Side-chain replacements in an antibody against a Bacillota transcriptional repressor

The target is a transcriptional repressor from Bacillota, possibly a single domain of it: MDKNLLLYKKLIKNKGYEFTIQKRILLLEMINANTHLSVKQIYERIKDKNIGLATVYRSLKIFGELGIVKKINVDNINYYEIKIFSGKPLHVHFKCDKCNSIIDVDNLEQDLSYIKLNKKIEEKNDVEIYDVDIMLKGLCSKCKGG

The starting antibody Fv, numbered sequentially along each chain, is: VH: QVQLQESGPGLVKPSETLSLTCTVSGFTVSDEVWHWVRQAPGKGLEWLGVILGNEFLRYNTPFTSRLTISVDTSKNQFSLKLSSVTAADTAVYYCARDGDGYFDHWGQGTLVTVSS VL: EIVLTQSPDFQSVTPKEKVTITCRASQSIGTNLHWYQQKPDQSPKLLIKHASTLQSGIPSRFSGSGSGTDFTLTINSLEAEDAATYYCQQQSNARATFGQGTKLEIK

A model of the two together, with the target as the first chain:
Amino acid sequence: MDKNLLLYKKLIKNKGYEFTIQKRILLLEMINANTHLSVKQIYERIKDKNIGLATVYRSLKIFGELGIVKKINVDNINYYEIKIFSGKPLHVHFKCDKCNSIIDVDNLEQDLSYIKLNKKIEEKNDVEIYDVDIMLKGLCSKCKGG
Amino acid sequence: QVQLQESGPGLVKPSETLSLTCTVSGFTVSDEVWHWVRQAPGKGLEWLGVILGNEFLRYNTPFTSRLTISVDTSKNQFSLKLSSVTAADTAVYYCARDGDGYFDHWGQGTLVTVSS
Amino acid sequence: EIVLTQSPDFQSVTPKEKVTITCRASQSIGTNLHWYQQKPDQSPKLLIKHASTLQSGIPSRFSGSGSGTDFTLTINSLEAEDAATYYCQQQSNARATFGQGTKLEIK
């Protein structure tokens, strides 16, 4: 399963929404498109997959509320695009100051926590965050003993 | 409590433009998918078109050149205009909400008669 | 365009009997077939959505079945208040079509 899809599923379920087959299909289509699309363009891409127009729009509203997609208005037309990490997983690295080893410390629960923080920062500061690089520095388990 | 209410002139002269408005309460008009459907006296239901805010619009093919559907977010309304009407356009006109491919909320309907 | 053809056009029925109305689609629509009841001088009322799901508030004597091209609305033990015209409806590619209607009368 796509790691981003598991993240989106958790976001949707944690807010109390059902993670329906229709939402899954829509998210996969938007991930694969990897660009901004109008409602009309999204609908034309998935209409043969038994999803109605009202369901597409209601799902996009939920995805926007959760920070999964962003809405961009260009020439009075709304476009939608996967927002969280531009479709890429969050990468958190740890570097040991003693041995210079670099460790990937990503996990799904940490990613979910960061997304909640990210959304609060955007809301309070009226900004849009589209990329994040996190490098933690300290001593690894081997070096902190010594 | 959701209500949809059609309004407009009940009598329209041939060749003129039929103009109707659906006033919506219980929903925000730009957040839902809306349809117009009509029914000629003694006849079946005929779908006219669908609108979603300023993001999606589609008309039934025979009406493409004569039909305009639009949304007024400030009044929480959506509207129908049908130009160059004839007696064949005499019907009860309904506005309706799209649930998920089905119409779960309907207005009362308003009869529009096309006559000299 | 997807054409929906209902059968019969008209049926005169006795109270408490079972009534079956059919709807045939000109091409496969999966389960995207919905049923409405319309009484004289009233708006249509949604009965069944997605072929078989009963709308909230509709009596359990109404049921629907089918998929693909052949669909059935059943009224199990007809009541006098069920005298009405019934329509099937589908939506594909954001275009809706209705069947021609089936009028039920009470004997």

All structures and binding effects described here are predicted by computation, and none has been measured.

Problem. What happens when heavy-chain Gly99Glu puts an acid into CDR-H3?

Solution. Predicted stability is essentially unchanged. Like glycine, glutamate hydrogen-bonds to target Arg58 through its backbone, and it forms no salt bridge despite the opposite charges. Heavy-chain Leu52 gains contact with target Leu53, to no clear benefit. The starting design remains the parent sequence, on which mutants are built until one improves on it.

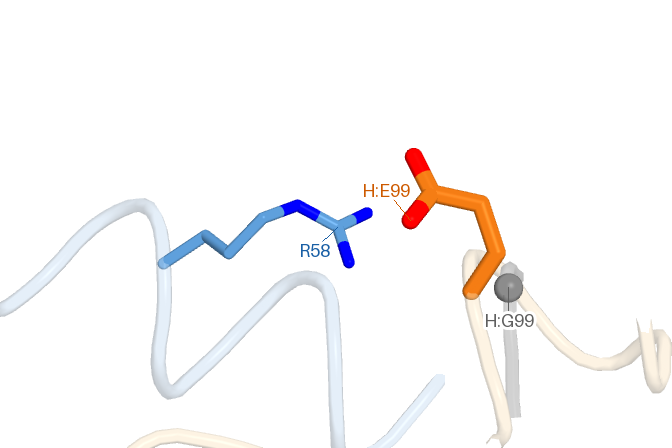
Heavy-chain Gly99Glu beside target Arg58, with the old residue in gray, the new in orange and the target in blue. In every panel, a dashed line is a polar contact in that particular model; the text counts only contacts that most of the models share.

Problem. How does heavy-chain Asn54Pro fare in CDR-H2?

Solution. It is predicted to destabilize the complex. Asparagine hydrogen-bonds to the backbone of target Asn76, whereas proline, which has no donor, only grazes that residue. Neighboring heavy-chain Glu55 also loses its packing against target Val39, suggesting that the disturbance spreads along the loop.

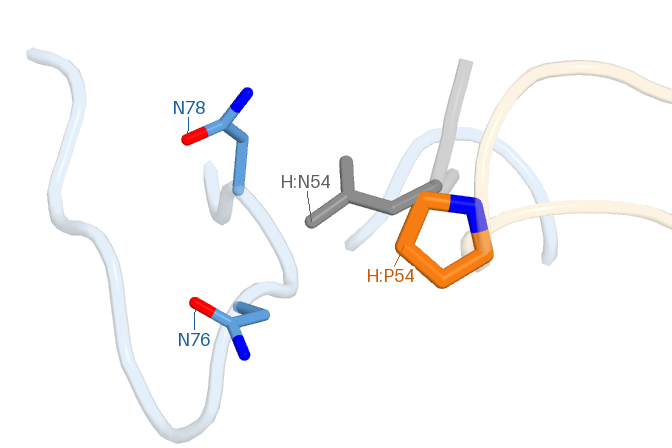
Heavy-chain Asn54Pro with target Asn76 and Asn78.

Problem. What follows from combining heavy-chain Asp31Pro and Glu32Arg in CDR-H1?

Solution. Strong destabilization is predicted. In the parent sequence, these acids form salt bridges with target Lys61 and Arg58, respectively. The mutant cannot be placed reliably on the target, but removing both acids and adding a positive charge plausibly suits this basic patch poorly.

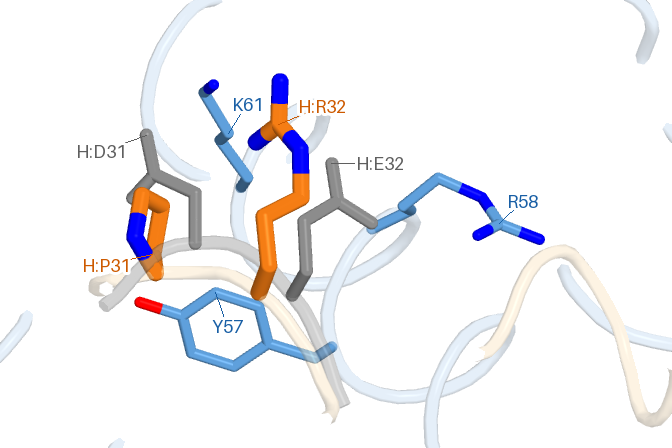
Heavy-chain Asp31Pro and Glu32Arg with target Tyr57, Arg58 and Lys61.

Problem. What if heavy-chain Glu32Asp in CDR-H1 accompanies Glu55Phe in CDR-H2?

Solution. The pair is predicted to destabilize the complex greatly, leaving its geometry uncertain. Heavy-chain Glu55 ordinarily rests against target Val39, Asn78 and Tyr80 and hydrogen-bonds to the latter two, which a phenyl ring cannot do. The shorter acid at position 32 might also struggle to reach target Arg58.

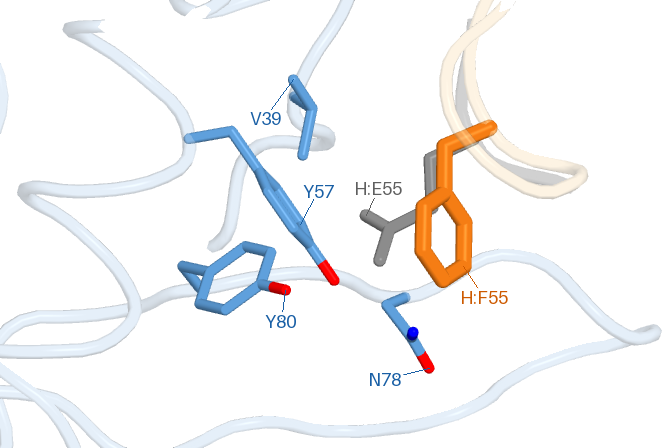
Heavy-chain Glu55Phe with target Val39, Tyr57, Asn78 and Tyr80.

Problem. How does the complex respond to heavy-chain Val33Trp in CDR-H1 with Asp98Leu in CDR-H3?

Solution. Its modelled stability falls sharply, and no dependable arrangement emerges. The original valine sits against target Leu53 and Ala54, while the aspartate touches target Ala54 and makes a backbone hydrogen bond to target Arg58. Tryptophan may be too bulky here, although losing the acid could matter too.

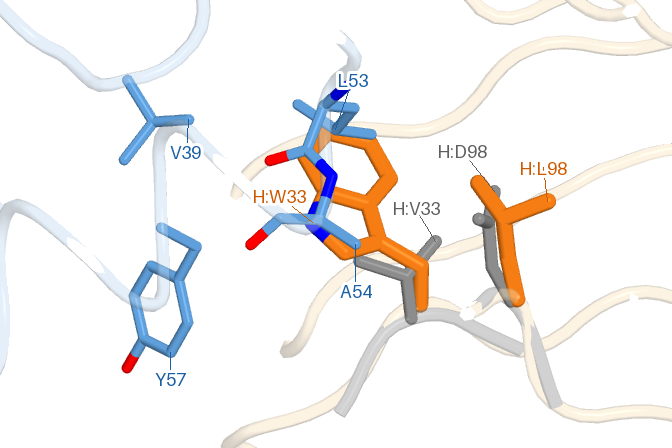
Heavy-chain Val33Trp and Asp98Leu, overlaid on the parent sequence's pose, with target Val39, Leu53, Ala54 and Tyr57.

Problem. What comes of exchanging two heavy-chain arginines, through Arg58Lys in CDR-H2 and Arg97Gln in CDR-H3?

Solution. This mutant is predicted to destabilize the complex. Heavy-chain Arg58 forms a salt bridge with target Glu44, but the shorter lysine finds no lasting partner. Glutamine removes a positive charge near the target's own Arg58, and heavy-chain Glu32 gains a salt bridge to target Lys61. The lost bridge may outweigh these gains.

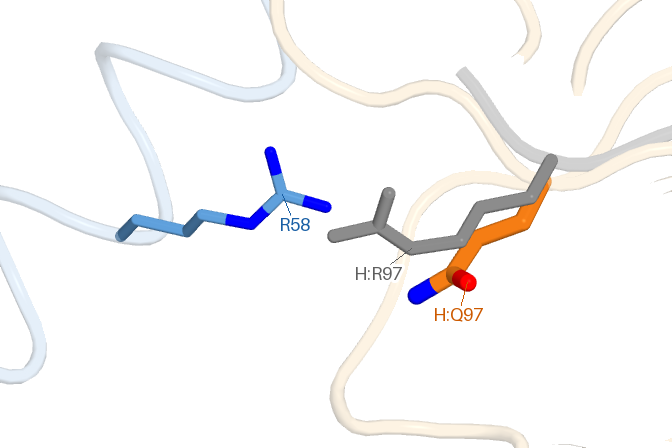
Heavy-chain Arg97Gln with target Arg58.

Problem. What do heavy-chain Phe56Tyr in CDR-H2 and Asp100Glu in CDR-H3 do together?

Solution. Although conservative, they are predicted to destabilize the complex severely. The phenylalanine normally lies against target Lys40, Tyr43 and Leu53, and the aspartate hydrogen-bonds to target Thr55. Both sites may be sensitive to extra size, but there is no trustworthy model of the mutant's contacts.

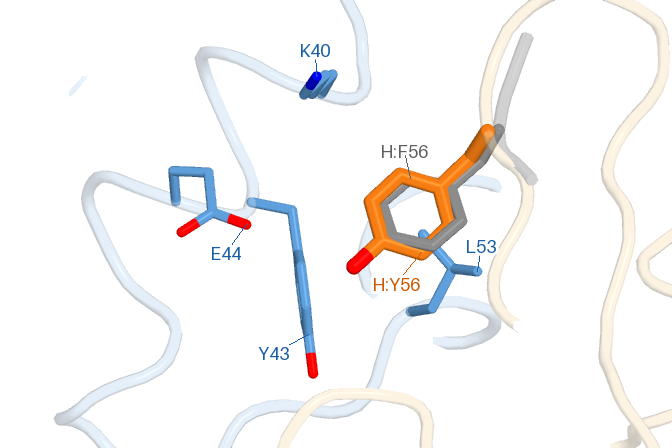
Heavy-chain Phe56Tyr with target Lys40, Tyr43, Glu44 and Leu53.

Problem. How about heavy-chain Glu55Tyr paired with Asp100Thr?

Solution. A large loss of stability is predicted, with no clear docking geometry. The two acids supply hydrogen bonds to target Asn78, Tyr80 and Thr55. Hydroxyl groups can also hydrogen-bond, but their different reach and lack of charge may make them poor substitutes at one or both sites.

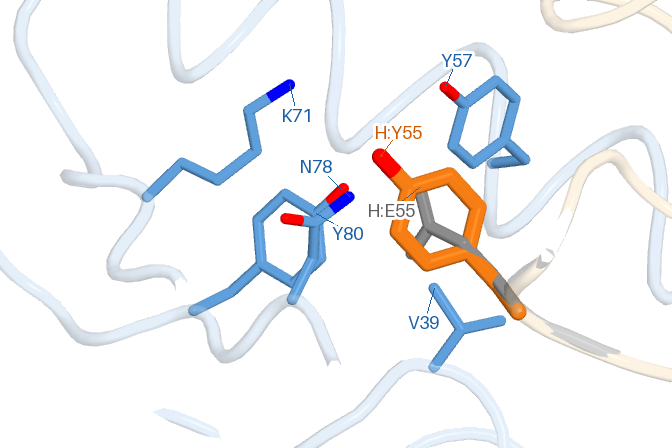
Heavy-chain Glu55Tyr, overlaid on the parent sequence's pose, with target Val39, Tyr57, Lys71, Asn78 and Tyr80.

Problem. What does heavy-chain Phe56Tyr do alone?

Solution. It is predicted to destabilize the complex, though less than when paired with heavy-chain Asp100Glu, which suggests that the longer acid adds its own cost. Tyrosine keeps the packing against target Lys40, Tyr43 and Leu53, so the contacts do not explain the penalty for its hydroxyl.

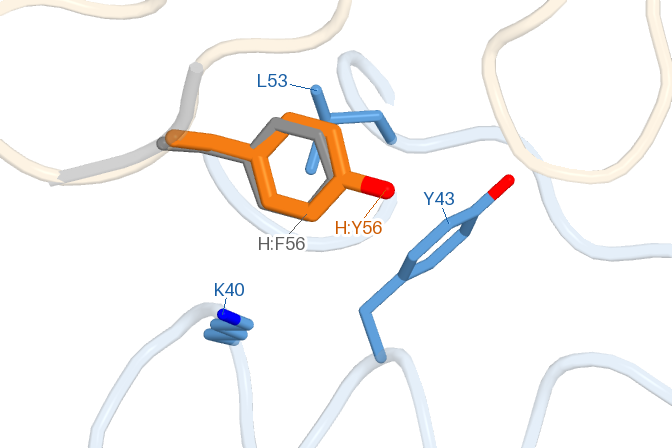
Heavy-chain Phe56Tyr with target Lys40, Tyr43 and Leu53.

Problem. Where do two leucines lead, from heavy-chain Ser30Leu in CDR-H1 and Glu55Leu in CDR-H2?

Solution. The complex is predicted to be far less stable, and its arrangement is unresolved. The serine only brushes target Tyr57, so suspicion falls on position 55, where leucine cannot reproduce the hydrogen bonds to target Asn78 and Tyr80. Neither replacement is tested separately, however.

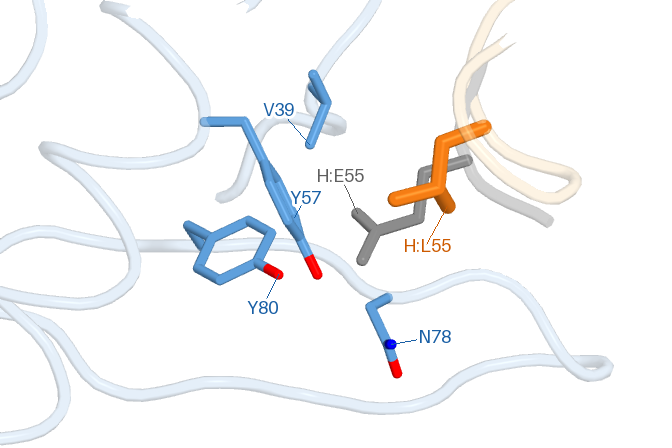
Heavy-chain Glu55Leu with target Val39, Tyr57, Asn78 and Tyr80.

Problem. What is the effect of heavy-chain Ser30Tyr together with Arg97Glu?

Solution. They are predicted to destabilize the complex. Yet tyrosine gains a hydrogen bond to target Asn78, and glutamate turns a like-charge approach to target Arg58 into a salt bridge. These attractive contacts leave the outcome unexplained, a reminder that new bonds need not add up to a better design.

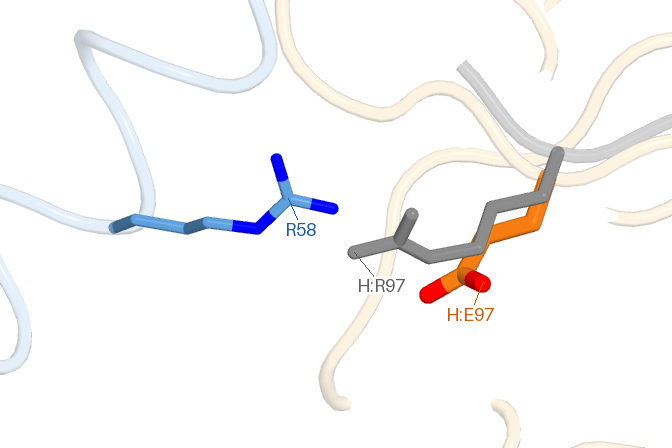
Heavy-chain Arg97Glu with target Arg58.

Problem. How does the single replacement heavy-chain Glu55Thr behave?

Solution. By itself it is predicted to destabilize the complex strongly, and the antibody can no longer be positioned with confidence. Short, branched and neutral, threonine probably cannot reach target Asn78 and Tyr80 as glutamate does. This isolates the importance of position 55, which the paired replacements only suggest.

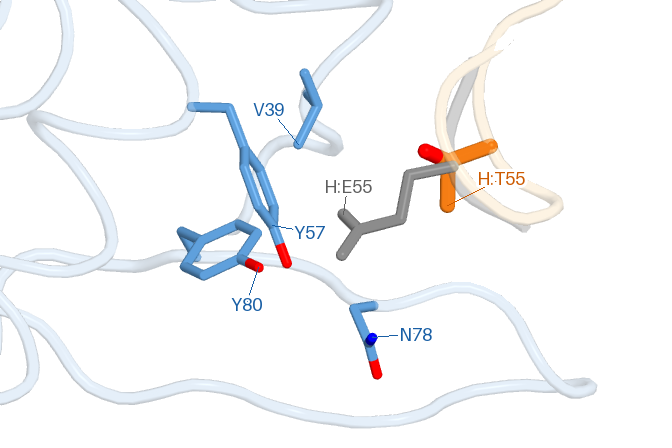
Heavy-chain Glu55Thr with target Val39, Tyr57, Asn78 and Tyr80.

Problem. What happens with heavy-chain Asp31Pro on its own?

Solution. Predicted stability drops. The salt bridge to target Lys61 gives way to glancing contact with target Tyr57 and Lys61. The loss is smaller than with heavy-chain Glu32Arg included, so that charge reversal appears to do additional harm.

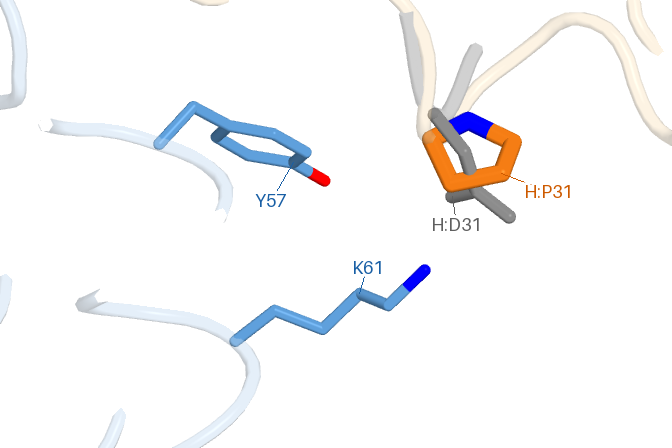
Heavy-chain Asp31Pro with target Tyr57 and Lys61.

Problem. And what does heavy-chain Asp31Gly do at the same position?

Solution. It too is predicted to destabilize the complex. A backbone hydrogen bond to target Lys61 replaces the salt bridge. Heavy-chain Leu52 gains contact with target Leu53, while heavy-chain Glu55 loses its hydrogen bond to target Tyr80. Since rigid proline and flexible glycine both fall short, the missing charge is a likely common cause.

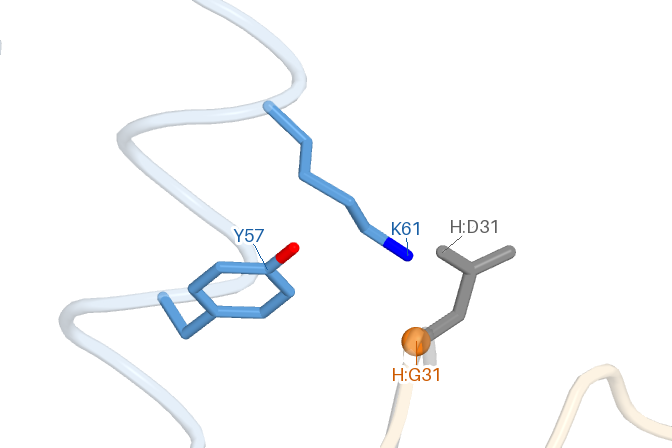
Heavy-chain Asp31Gly with target Tyr57 and Lys61.

Problem. What happens when heavy-chain Gly99Tyr puts an aromatic ring into CDR-H3?

Solution. The replacement is predicted to stabilize the complex. Tyrosine keeps the backbone hydrogen bond to target Arg58 and also lies against that residue, apparently compensating as the arginine loses its salt bridge with heavy-chain Glu32 and its backbone hydrogen bond with heavy-chain Asp98. Heavy-chain Leu52 gains contact with target Leu53, but it does so with Gly99Glu too, making the ring the likelier explanation. This mutant becomes the parent sequence.

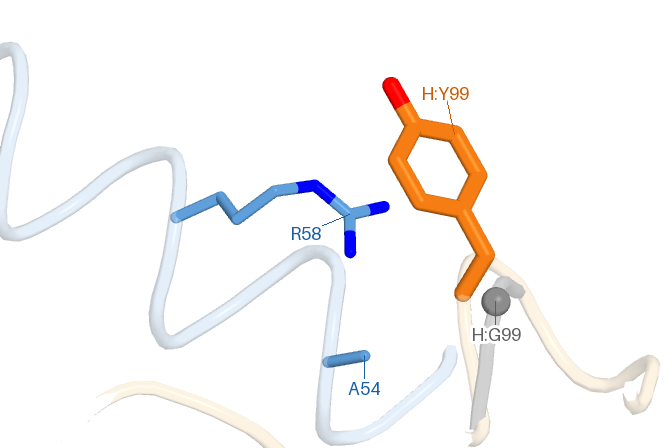
Heavy-chain Gly99Tyr with target Ala54 and Arg58.

Problem. On this parent sequence, how do heavy-chain Glu55Asp and light-chain Ser92Asp, in CDR-L3, fare?

Solution. Destabilization is predicted, and neither is kept. The shorter heavy-chain acid still touches target Val39 and hydrogen-bonds to target Asn78, now including its backbone, but loses the bond to target Tyr80 and the packing against target Tyr57. Heavy-chain Leu52 also parts from target Leu53. The light-chain serine skims target Tyr43, whereas its replacement has no consistent contact. Reduced reach at position 55 is a plausible but unproven cause.

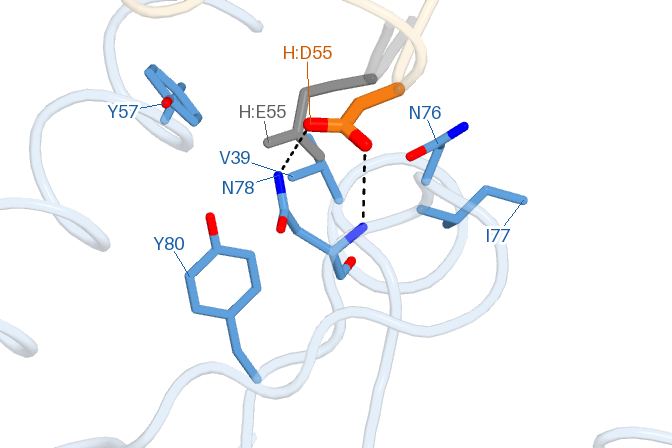
Heavy-chain Glu55Asp with target Val39, Tyr57, Asn76, Ile77, Asn78 and Tyr80.

Problem. What results from heavy-chain Ser30Asn in CDR-H1 with Gly101Arg in CDR-H3?

Solution. Together they are predicted to stabilize the complex greatly, and both are kept. Asparagine, like serine, scarcely meets target Tyr57. Where glycine makes no lasting contact, arginine lies along the target loop of Asn50, Ile51 and Gly52 and hydrogen-bonds to that Asn50. This added surface probably explains the gain, although the two replacements are not separated.

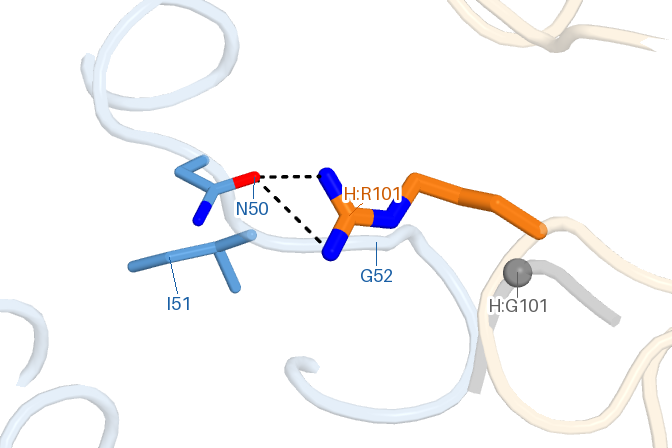
Heavy-chain Gly101Arg with target Asn50, Ile51 and Gly52.

The best design overall carries heavy-chain Ser30Asn, Gly99Tyr and Gly101Arg, and its confidently modelled complex is predicted to be far more stable than the starting one: VH: QVQLQESGPGLVKPSETLSLTCTVSGFTVNDEVWHWVRQAPGKGLEWLGVILGNEFLRYNTPFTSRLTISVDTSKNQFSLKLSSVTAADTAVYYCARDYDRYFDHWGQGTLVTVSS VL: EIVLTQSPDFQSVTPKEKVTITCRASQSIGTNLHWYQQKPDQSPKLLIKHASTLQSGIPSRFSGSGSGTDFTLTINSLEAEDAATYYCQQQSNARATFGQGTKLEIK

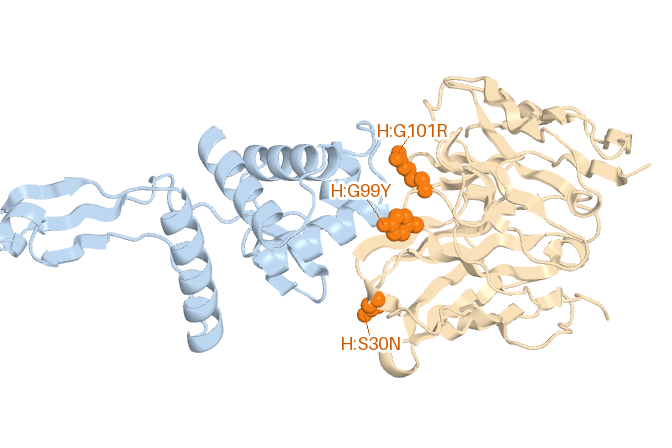
The whole final complex, with the target pale blue, the antibody pale orange and side chains that differ from the start as orange spheres.

What, then, does this target want? In heavy-chain CDR-H2, the predictions favor Glu55 reaching target Asn78 and Tyr80, Asn54 bonding to the backbone of target Asn76, and the plain ring of Phe56 against target Lys40, Tyr43 and Leu53. They also favor an acid at heavy-chain position 31 facing target Lys61, and heavy-chain Tyr99 against target Arg58.

On the weaker evidence of paired replacements, they favor heavy-chain Arg101 along the target's Asn50 loop, compact heavy-chain Val33 beside target Ala54, heavy-chain Arg58 opposite target Glu44, and heavy-chain Asp100 at target Thr55. Light-chain Asn93 and Ala94 contact target Lys47 and Tyr43, respectively, but remain untested.

The predictions discourage shortening or neutralizing heavy-chain Glu55, placing proline at heavy-chain positions 31 or 54, and assuming that a conservative replacement is harmless or that another acid near target Arg58 must help.